# Side-chain changes in a minibinder against a Thermogladius SWIM-type domain protein

The starting design was a 93-residue minibinder that laid its first helix, third strand and nearby loops against a SWIM-type domain-containing protein from Thermogladius, possibly a single domain of it.

Target sequence: MSTAGYCSARDSIRKVLEVSKTVGVVDEQALRRFVKVNVQGADLNTWVYMGPSGDYVIVPGVFCSCSDFTIRVVGRREKCYCKHLVEQVLSEKRGLYRVVDLGSFDEYVKILNEVFTQNLTSTLRKKLYTR

Starting binder sequence: RVYVVLPPSATPEQAEAFRRLVERMKENARRQLARHGRDVAEDEIDAFAVIDPEGGPLLGLALREDGEEQWASGFPVEDGEVSEEAVERLRRR

Computed backbone of the complex, before any changes:
């Protein structure tokens, strides 16, 4: 495990996959909090974790907007991933995630903006609860 | 700094929307770092969005430090630019 100060995208993806194979007990309720976000049928490699403490934008294996990623991966360069990146892989493998197919790029941008400004995307939550 | 690398088919409107999105991503990170006791000036953190036709958008952050390179997950930055090598690996081809 390198502490050289950064990880390439391929290194991060590989490490997340490796850790996902050896992780022990996993909270399956947390795995159900992942949403894969498509736009007009196109896969944009973008997921959202909708959790009790807030919503996070996820690019599988590469990026998470949560504080653990921001502080320990980006700020301190202590590791190449946060727990949400590992949980995303497990959620995908076990089929526990939900899929939302957005009608426009504007909706996609709006959802990500809500996460980055408010740590919560009411737009996405409303779509998932059909309310 | 905000870096956005888009495929040739991106409209100017889409490009502007992504630039604003990446700026907000950067500010979100600065707020989180500040809450954890890490004050990071606006010019000490870079943010990226690279649209990879094969794998979709990649988002990244990097802190600037004394030295030549900063990383956000996946991309080195050299002299204020995203590494040409990293872009080549992720471009539309």
């Amino acid at each position: 495990m390198s502490t050289a100060g950064y990880c390439s995208a391929r290194d991060s993806i590989r490490k997340v996959l490796e850790v996902s194979k050896t992780v022990g007990v996993v909270d399956e309720q947390a795995l159900r909090r992942f949403v894969k976000v498509n736009v007009q049928g196109a896969d944009l490699n973008t997921w959202v974790y909708m959790g009790p403490s807030g919503d996070y934008v996820i690019v599988p294996g590469v990026f998470c907007s949560c504080s653990d990623f921001t502080i320990r991966v980006v700020g301190r360069r202590e590791k190449c991933y946060c727990k949400h990146l590992v949980e995303q892989v497990l959620s995908e493998k076990r089929g526990l995630y939900r899929v939302v197919d957005l009608g426009s790029f504007d909706e996609y941008v709006k959802i990500l903006n809500e996460v980055f400004t408010q740590n919560l995307t009411s737009t996405l939550r409303k779509k998932l609860y059909t309310r | 700094r905000v870096y956005v690398v888009l495929p040739p088919s991106a409209t100017p409107e889409q490009a502007e929307a992504f630039r604003r999105l990446v700026e907000r991503m950067k500010e979100n990170a600065r707020r989180q770092l500040a809450r954890h006791g890490r004050d990071v000036a606006e010019d000490e953190i870079d943010a990226f969005a690279v649209i990879d036709p094969e794998g979709g958008p990649l988002l990244g952050l990097a802190l600037r430090e004394d030295g030549e390179e900063q990383w956000a997950s996946g991309f080195p930055v050299e002299d204020g630019e995203v590494s040409e090598e990293a872009v080549e690996r992720l471009r539309r081809r």

Along the binder's helix, Phe18, Leu21, Arg24, Met25 and Asn28 met the target helix spanning Phe105 to Thr117, while Gln32, Leu33 and His36 covered the patch formed by target Ser67, Thr70 and Ile71. The binder's strand ran past target Leu44, Val59, Phe63 and Val74, and the following loop reached target Tyr6, Cys7 and Arg77.

Structures and effects on binding alike came from computational prediction, not measurement. Each design was made from, and compared with, the best so far, called the template. All changes were in the binder.

## 1. p.Gln32Ile

Binder Gln32 hydrogen-bonded to the backbone of target Ser65 and Ser67 and rested against Ser67 and Thr70. With isoleucine, predicted binding was essentially unchanged. Ile32 lost the bonds but also reached target Ile71, so nonpolar contact may have compensated.

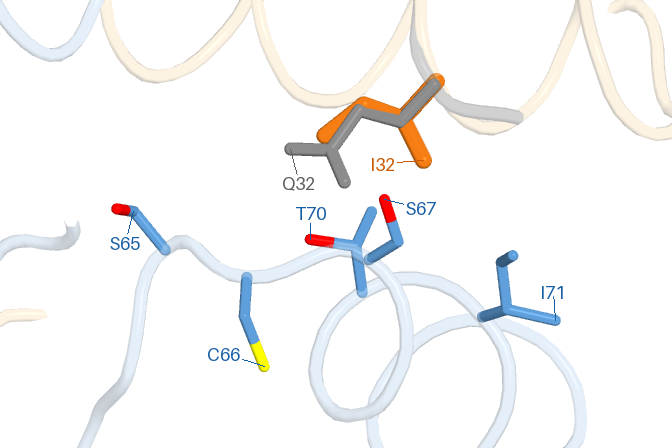
The p.Gln32Ile site, with the old side chain gray, the new one orange and target residues, including Ser65, Ser67, Thr70 and Ile71, blue. In every panel, a dashed line is a polar contact in that particular model; a bond that most other predictions lack is treated as absent in the text.

## 2. p.Leu21His and p.Leu61Pro

In the binder's helix, Leu21 touched target Leu112, Asn113 and Phe116; in its strand, Leu61 touched target Phe63 and Val74. The pair was predicted to be very harmful, and the binder could not be placed reliably. Burying a polar histidine or breaking the strand with proline could each have been responsible.

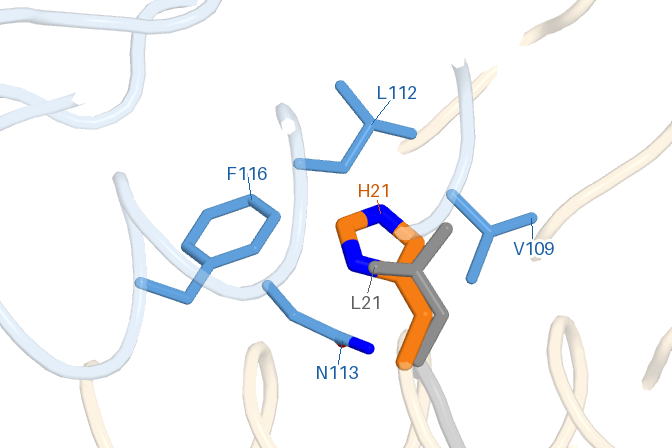
The p.Leu21His site with target Val109, Leu112, Asn113 and Phe116.

## 3. p.Leu63Lys

Binder Leu63, in the strand, lay against target Val74 and Gly75 and made a backbone hydrogen bond to Arg77. Lysine was predicted to be harmless. It kept these contacts and bonded to the target Gly75 backbone, its long aliphatic stem probably standing in for leucine.

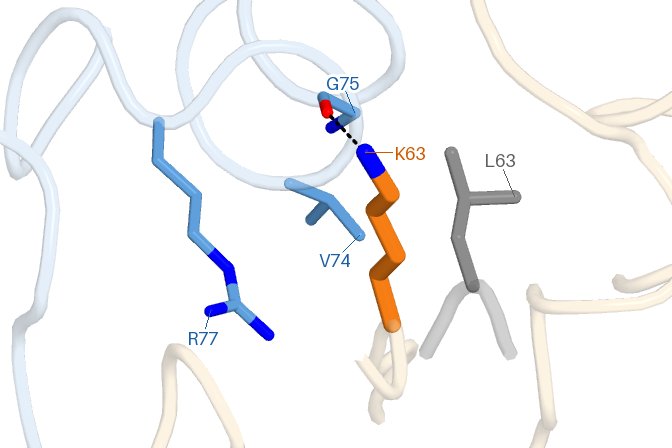
The p.Leu63Lys site with target Val74, Gly75 and Arg77.

## 4. p.Asn28Arg

Asn28 of the binder's helix leaned on target Phe116. The arginine design was about level by the score. Arg28 added hydrogen bonds to target Ser65 and Asn119, but binder Arg31 and Gln32 lost theirs to the target backbone, suggesting an even trade.

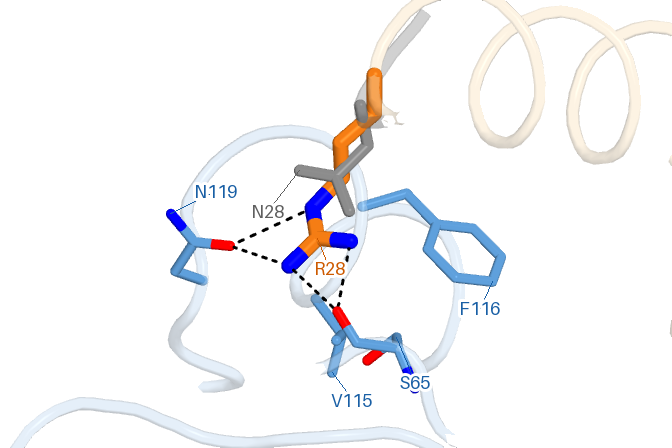
The p.Asn28Arg site with target Ser65, Phe116 and Asn119.

## 5. p.Phe18Leu

Binder Phe18 met the aromatic target residues Phe105 and Tyr108. Leucine left predicted binding much the same. It made no lasting target contact, implying that this end of the helix contributed little.

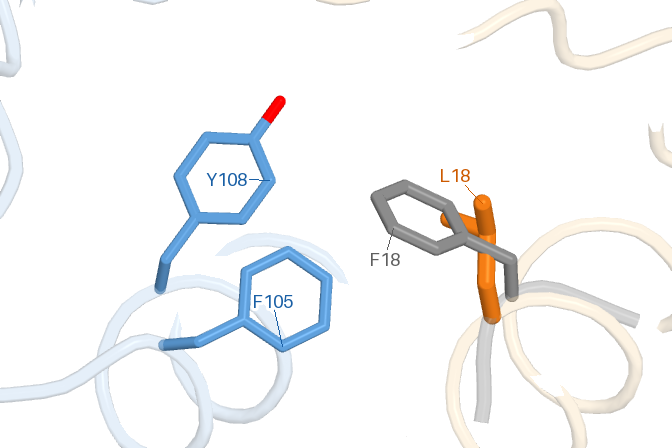
The p.Phe18Leu site with target Phe105 and Tyr108.

## 6. p.Glu69Ile

Glu69, in a binder loop, only grazed target Tyr6. Isoleucine improved predicted binding, and this design became the template. Ile69 had no stable contact itself, but binder Trp71 gained contact with target Val73 and Arg77, while binder Gln70 lost its bond to Arg77. The benefit may have come indirectly, through a resettled loop.

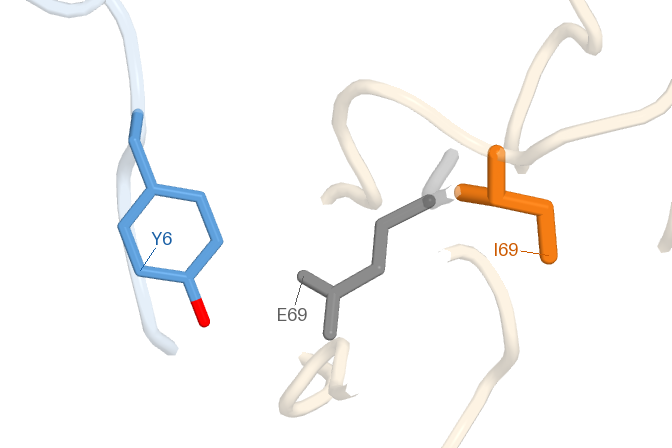
The p.Glu69Ile site with target Tyr6.

## 7. p.Leu33His

Leu33 of the binder's helix covered target Thr70 and Ile71. Histidine was predicted to be harmless. It touched both residues and bonded to the Thr70 backbone, apparently filling the same space adequately.

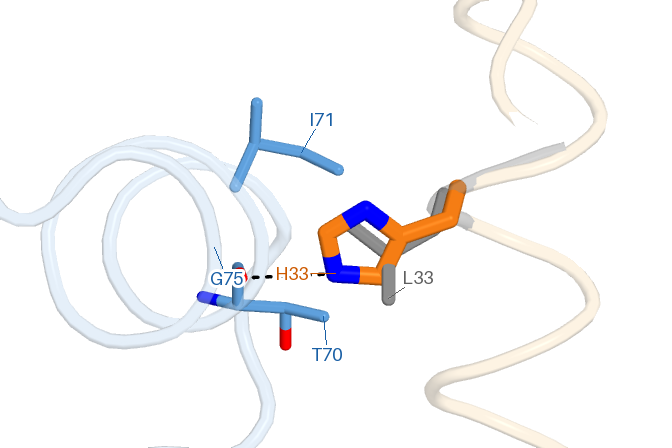
The p.Leu33His site with target Thr70, Ile71 and Gly75.

## 8. p.Arg24Ser

Binder Arg24 hydrogen-bonded to target Asn113 and lay along it and Thr117. Predicted binding held steady with serine. The smaller residue still bonded to target Asn113 and touched Phe116, so a long, charged side chain seemed unnecessary.

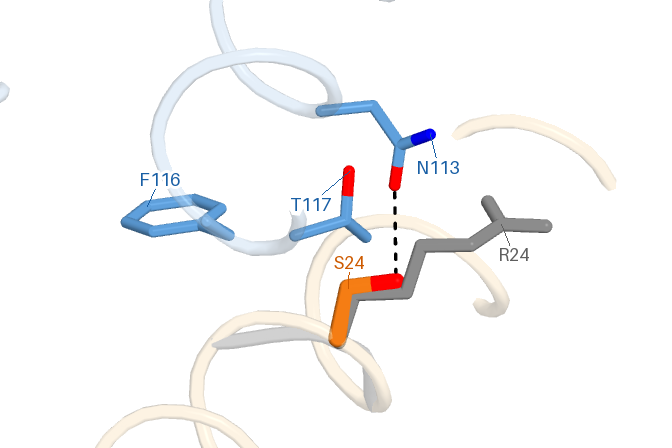
The p.Arg24Ser site with target Asn113, Phe116 and Thr117.

## 9. p.Arg24Leu

The same binder arginine, against target Asn113 and Thr117, became leucine. The design roughly tied with the template by the score. Leu24 kept the packing without the hydrogen bond, suggesting that the bond was dispensable too.

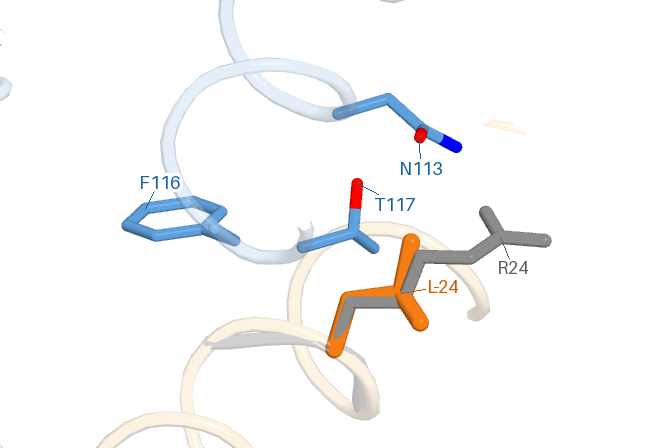
The p.Arg24Leu site with target Asn113, Phe116 and Thr117.

## 10. p.Ala41Pro

Binder Ala41 sat in a loop with no persistent target contact. Predicted binding was unchanged by proline. It also stayed clear of the target, and the loop presumably accommodated its rigidity.

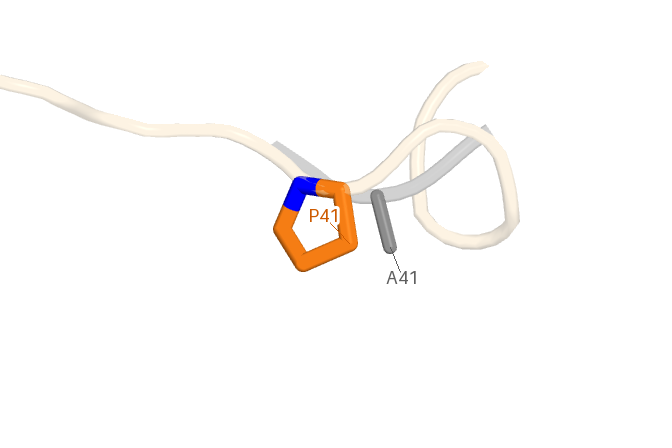
The p.Ala41Pro site, with no target residue near enough to draw.

## 11. p.Leu63Glu

In this template, binder Leu63 rested on target Val74 and Gly75. Glutamate was predicted to be harmful. It formed a salt bridge and a backbone hydrogen bond with target Arg77 but left Val74 and Gly75. Lysine had preserved that packing, so a shorter, acidic side chain probably suited this surface less well.

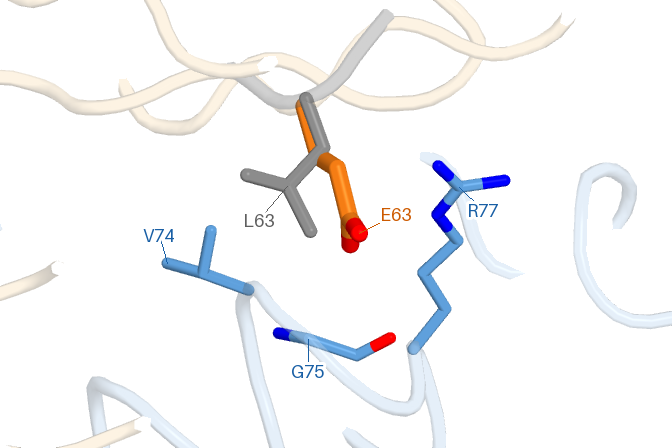
The p.Leu63Glu site with target Val74, Gly75 and Arg77.

## 12. p.Arg31Lys and p.Pro76Arg

Arg31 of the binder's helix bonded to the target Phe116 backbone, and binder loop residue Pro76 brushed target Tyr6. Together the changes reduced predicted binding. Lys31 lost the bond, and binder Arg76 remained peripheral. That bond had also vanished harmlessly in design 4, so losing proline's stiffness may have mattered, but neither change was tested alone.

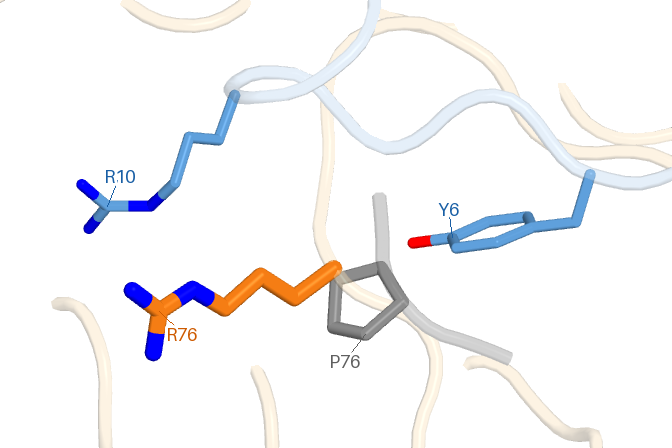
The p.Pro76Arg site with target Tyr6 and Arg10.

## 13. p.Pro57Val and p.Gln70Arg

Pro57 of the binder's strand touched target Leu44, while binder loop residue Gln70 scarcely reached target Arg77. The design was superior by the score, and both changes entered the template. Val57 made a backbone-to-backbone hydrogen bond with target Leu44, whereas Arg70 only skimmed target Gly5 and Arg77. Valine supplies the amide hydrogen that proline lacks, a plausible explanation, although the changes were not separated.

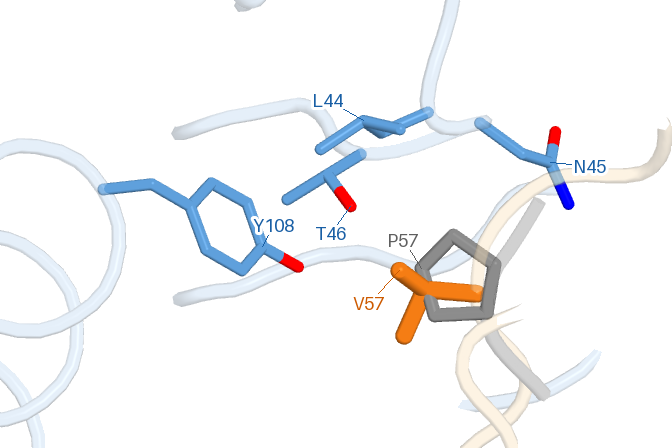
The p.Pro57Val site with target Leu44, Asn45, Thr46 and Tyr108.

## 14. p.Ala72Val

Binder loop residue Ala72 shared a backbone hydrogen bond with target Cys7. Valine made no appreciable difference to predicted binding. It exchanged that bond for contact with target Tyr6, perhaps of similar worth.

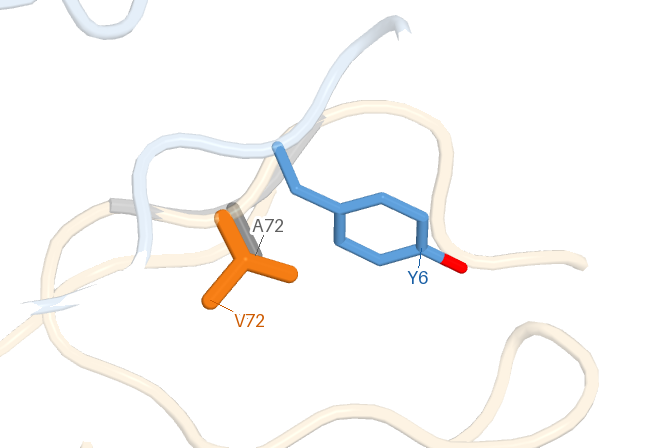
The p.Ala72Val site with target Tyr6.

## 15. p.Ser73Pro

Binder Ser73, in the same loop, bonded to the backbone of target Val62. Proline was predicted to be helpful and was carried forward. It gave up the bond and settled against target Val73, while binder Pro53 gained contact with target Phe105. Nonpolar packing and a stiffer loop may both have contributed.

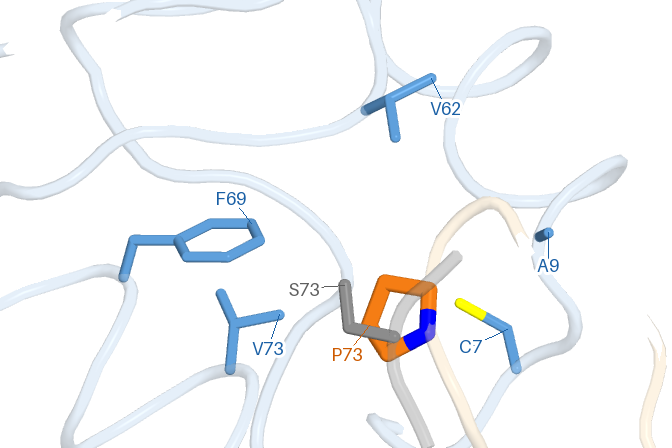
The p.Ser73Pro site with target Val62, Phe69 and Val73.

## 16. p.Leu33Ala

Binder Leu33, still covering target Thr70 and Ile71, was shortened to alanine. Predicted binding was reduced. Ala33 lost target Thr70 and hardly reached Ile71, probably leaving bare a surface that leucine and histidine had covered.

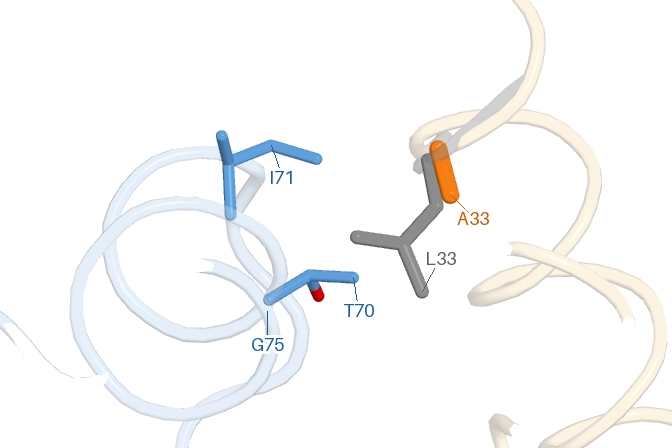
The p.Leu33Ala site with target Thr70, Ile71 and Gly75.

## 17. p.Ala72Arg

Binder Ala72 had no consistent target contact in the current template. Arginine was predicted to be harmless. It bonded to target Ser12 and the Val62 backbone, but binder Trp71 withdrew from target Cys7 and Arg77, possibly cancelling the gain.

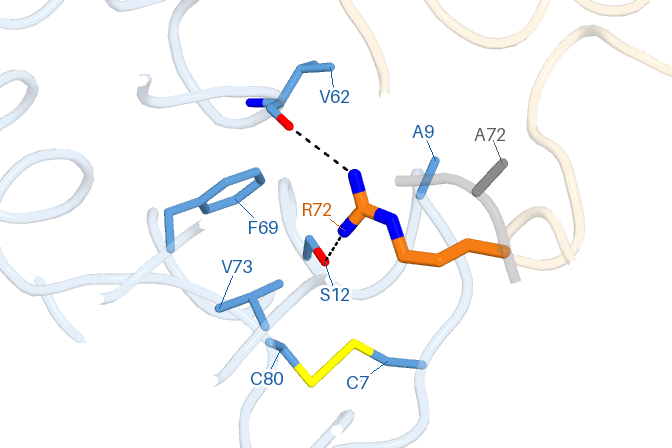
The p.Ala72Arg site with target Cys7, Ala9, Ser12 and Val62.

## 18. p.Arg38Phe and p.Leu63Phe

Binder loop residue Arg38 bonded to the target Gly75 backbone, and binder Leu63 now only grazed target Val74 and Gly75. The design was far inferior by the score. Phe38 lay on target Arg76 without that bond, and binder Phe63 met target Arg77. Two bulky rings may have fitted this target loop poorly, but their separate effects were unknown.

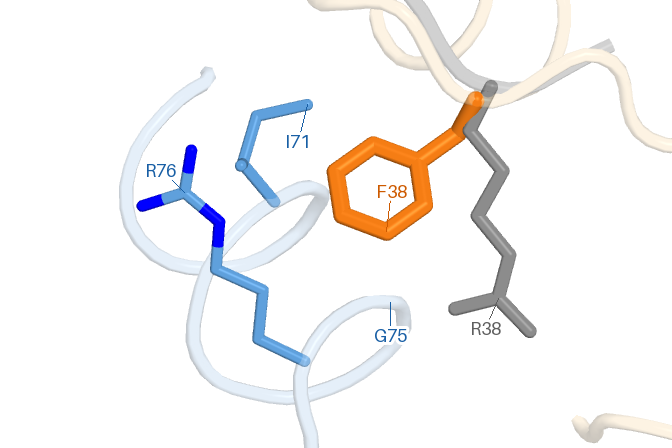
The p.Arg38Phe site with target Ile71, Gly75 and Arg76.

## 19. p.Leu33Lys

Binder Leu33, on target Thr70 and Ile71, was changed to lysine. Predicted binding fell sharply. Lys33 retained only target Ile71, and binder Gln32 and Arg38 lost their bonds to target Ser67 and Gly75, respectively. A charge on this largely nonpolar patch probably unsettled its neighbours.

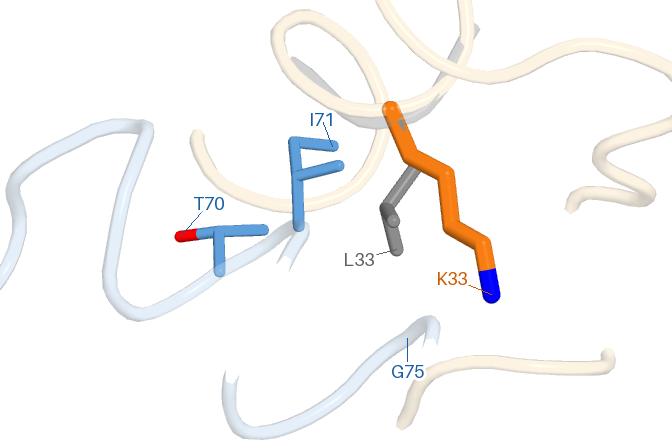
The p.Leu33Lys site with target Thr70, Ile71 and Gly75.

## The final design and the target's preferences

Design 15 was the best overall, carrying p.Pro57Val, p.Glu69Ile, p.Gln70Arg and p.Ser73Pro. Its predicted binding was greatly improved over the start, and its interface was modelled with confidence.

Final binder sequence: RVYVVLPPSATPEQAEAFRRLVERMKENARRQLARHGRDVAEDEIDAFAVIDPEGGVLLGLALREDGEIRWAPGFPVEDGEVSEEAVERLRRR

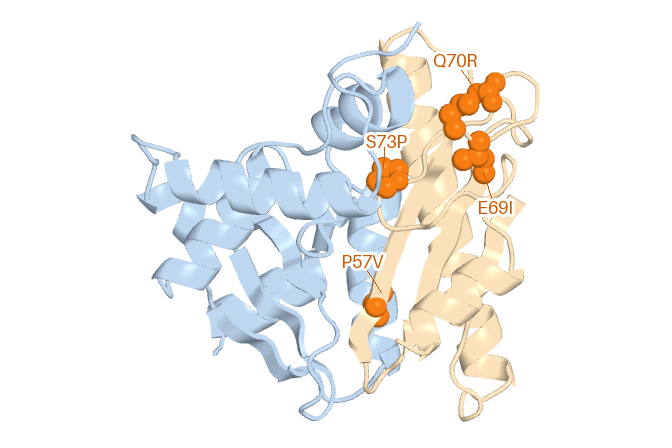
The final complex, with the target pale blue, the binder pale orange and side chains that differ from the start as orange spheres.

The predictions favored a nonpolar core, with binder Leu21, Met25, Leu59 and Leu61 covering the surface around target Phe63, Val74, Leu112 and Phe116, although only one paired change probed it. The clearest preference was at binder position 33, for a sizeable, uncharged side chain spanning target Thr70 and Ile71. Around these, binder Arg31, Gln32 and Arg38 bonded to the target backbone, and binder Glu65 paired with target Arg77. Binder positions 18, 24, 28, 32, 41 and 72 tolerated the changes tried, and extra side-chain hydrogen bonds alone brought no predicted gain.

Predicted improvements came at the edges. They favored valine at binder position 57, its backbone paired with target Leu44 (tested only alongside Arg70), and a binder loop with Ile69 and Pro73, in which Trp71 lay against target Tyr6, Cys7, Arg77 and Cys80. The predictions disfavored alanine or lysine at binder position 33 and glutamate at 63, where leucine or lysine served. As pairs, they also disfavored binder His21 with Pro61, Lys31 with Arg76, and phenylalanines at 38 and 63.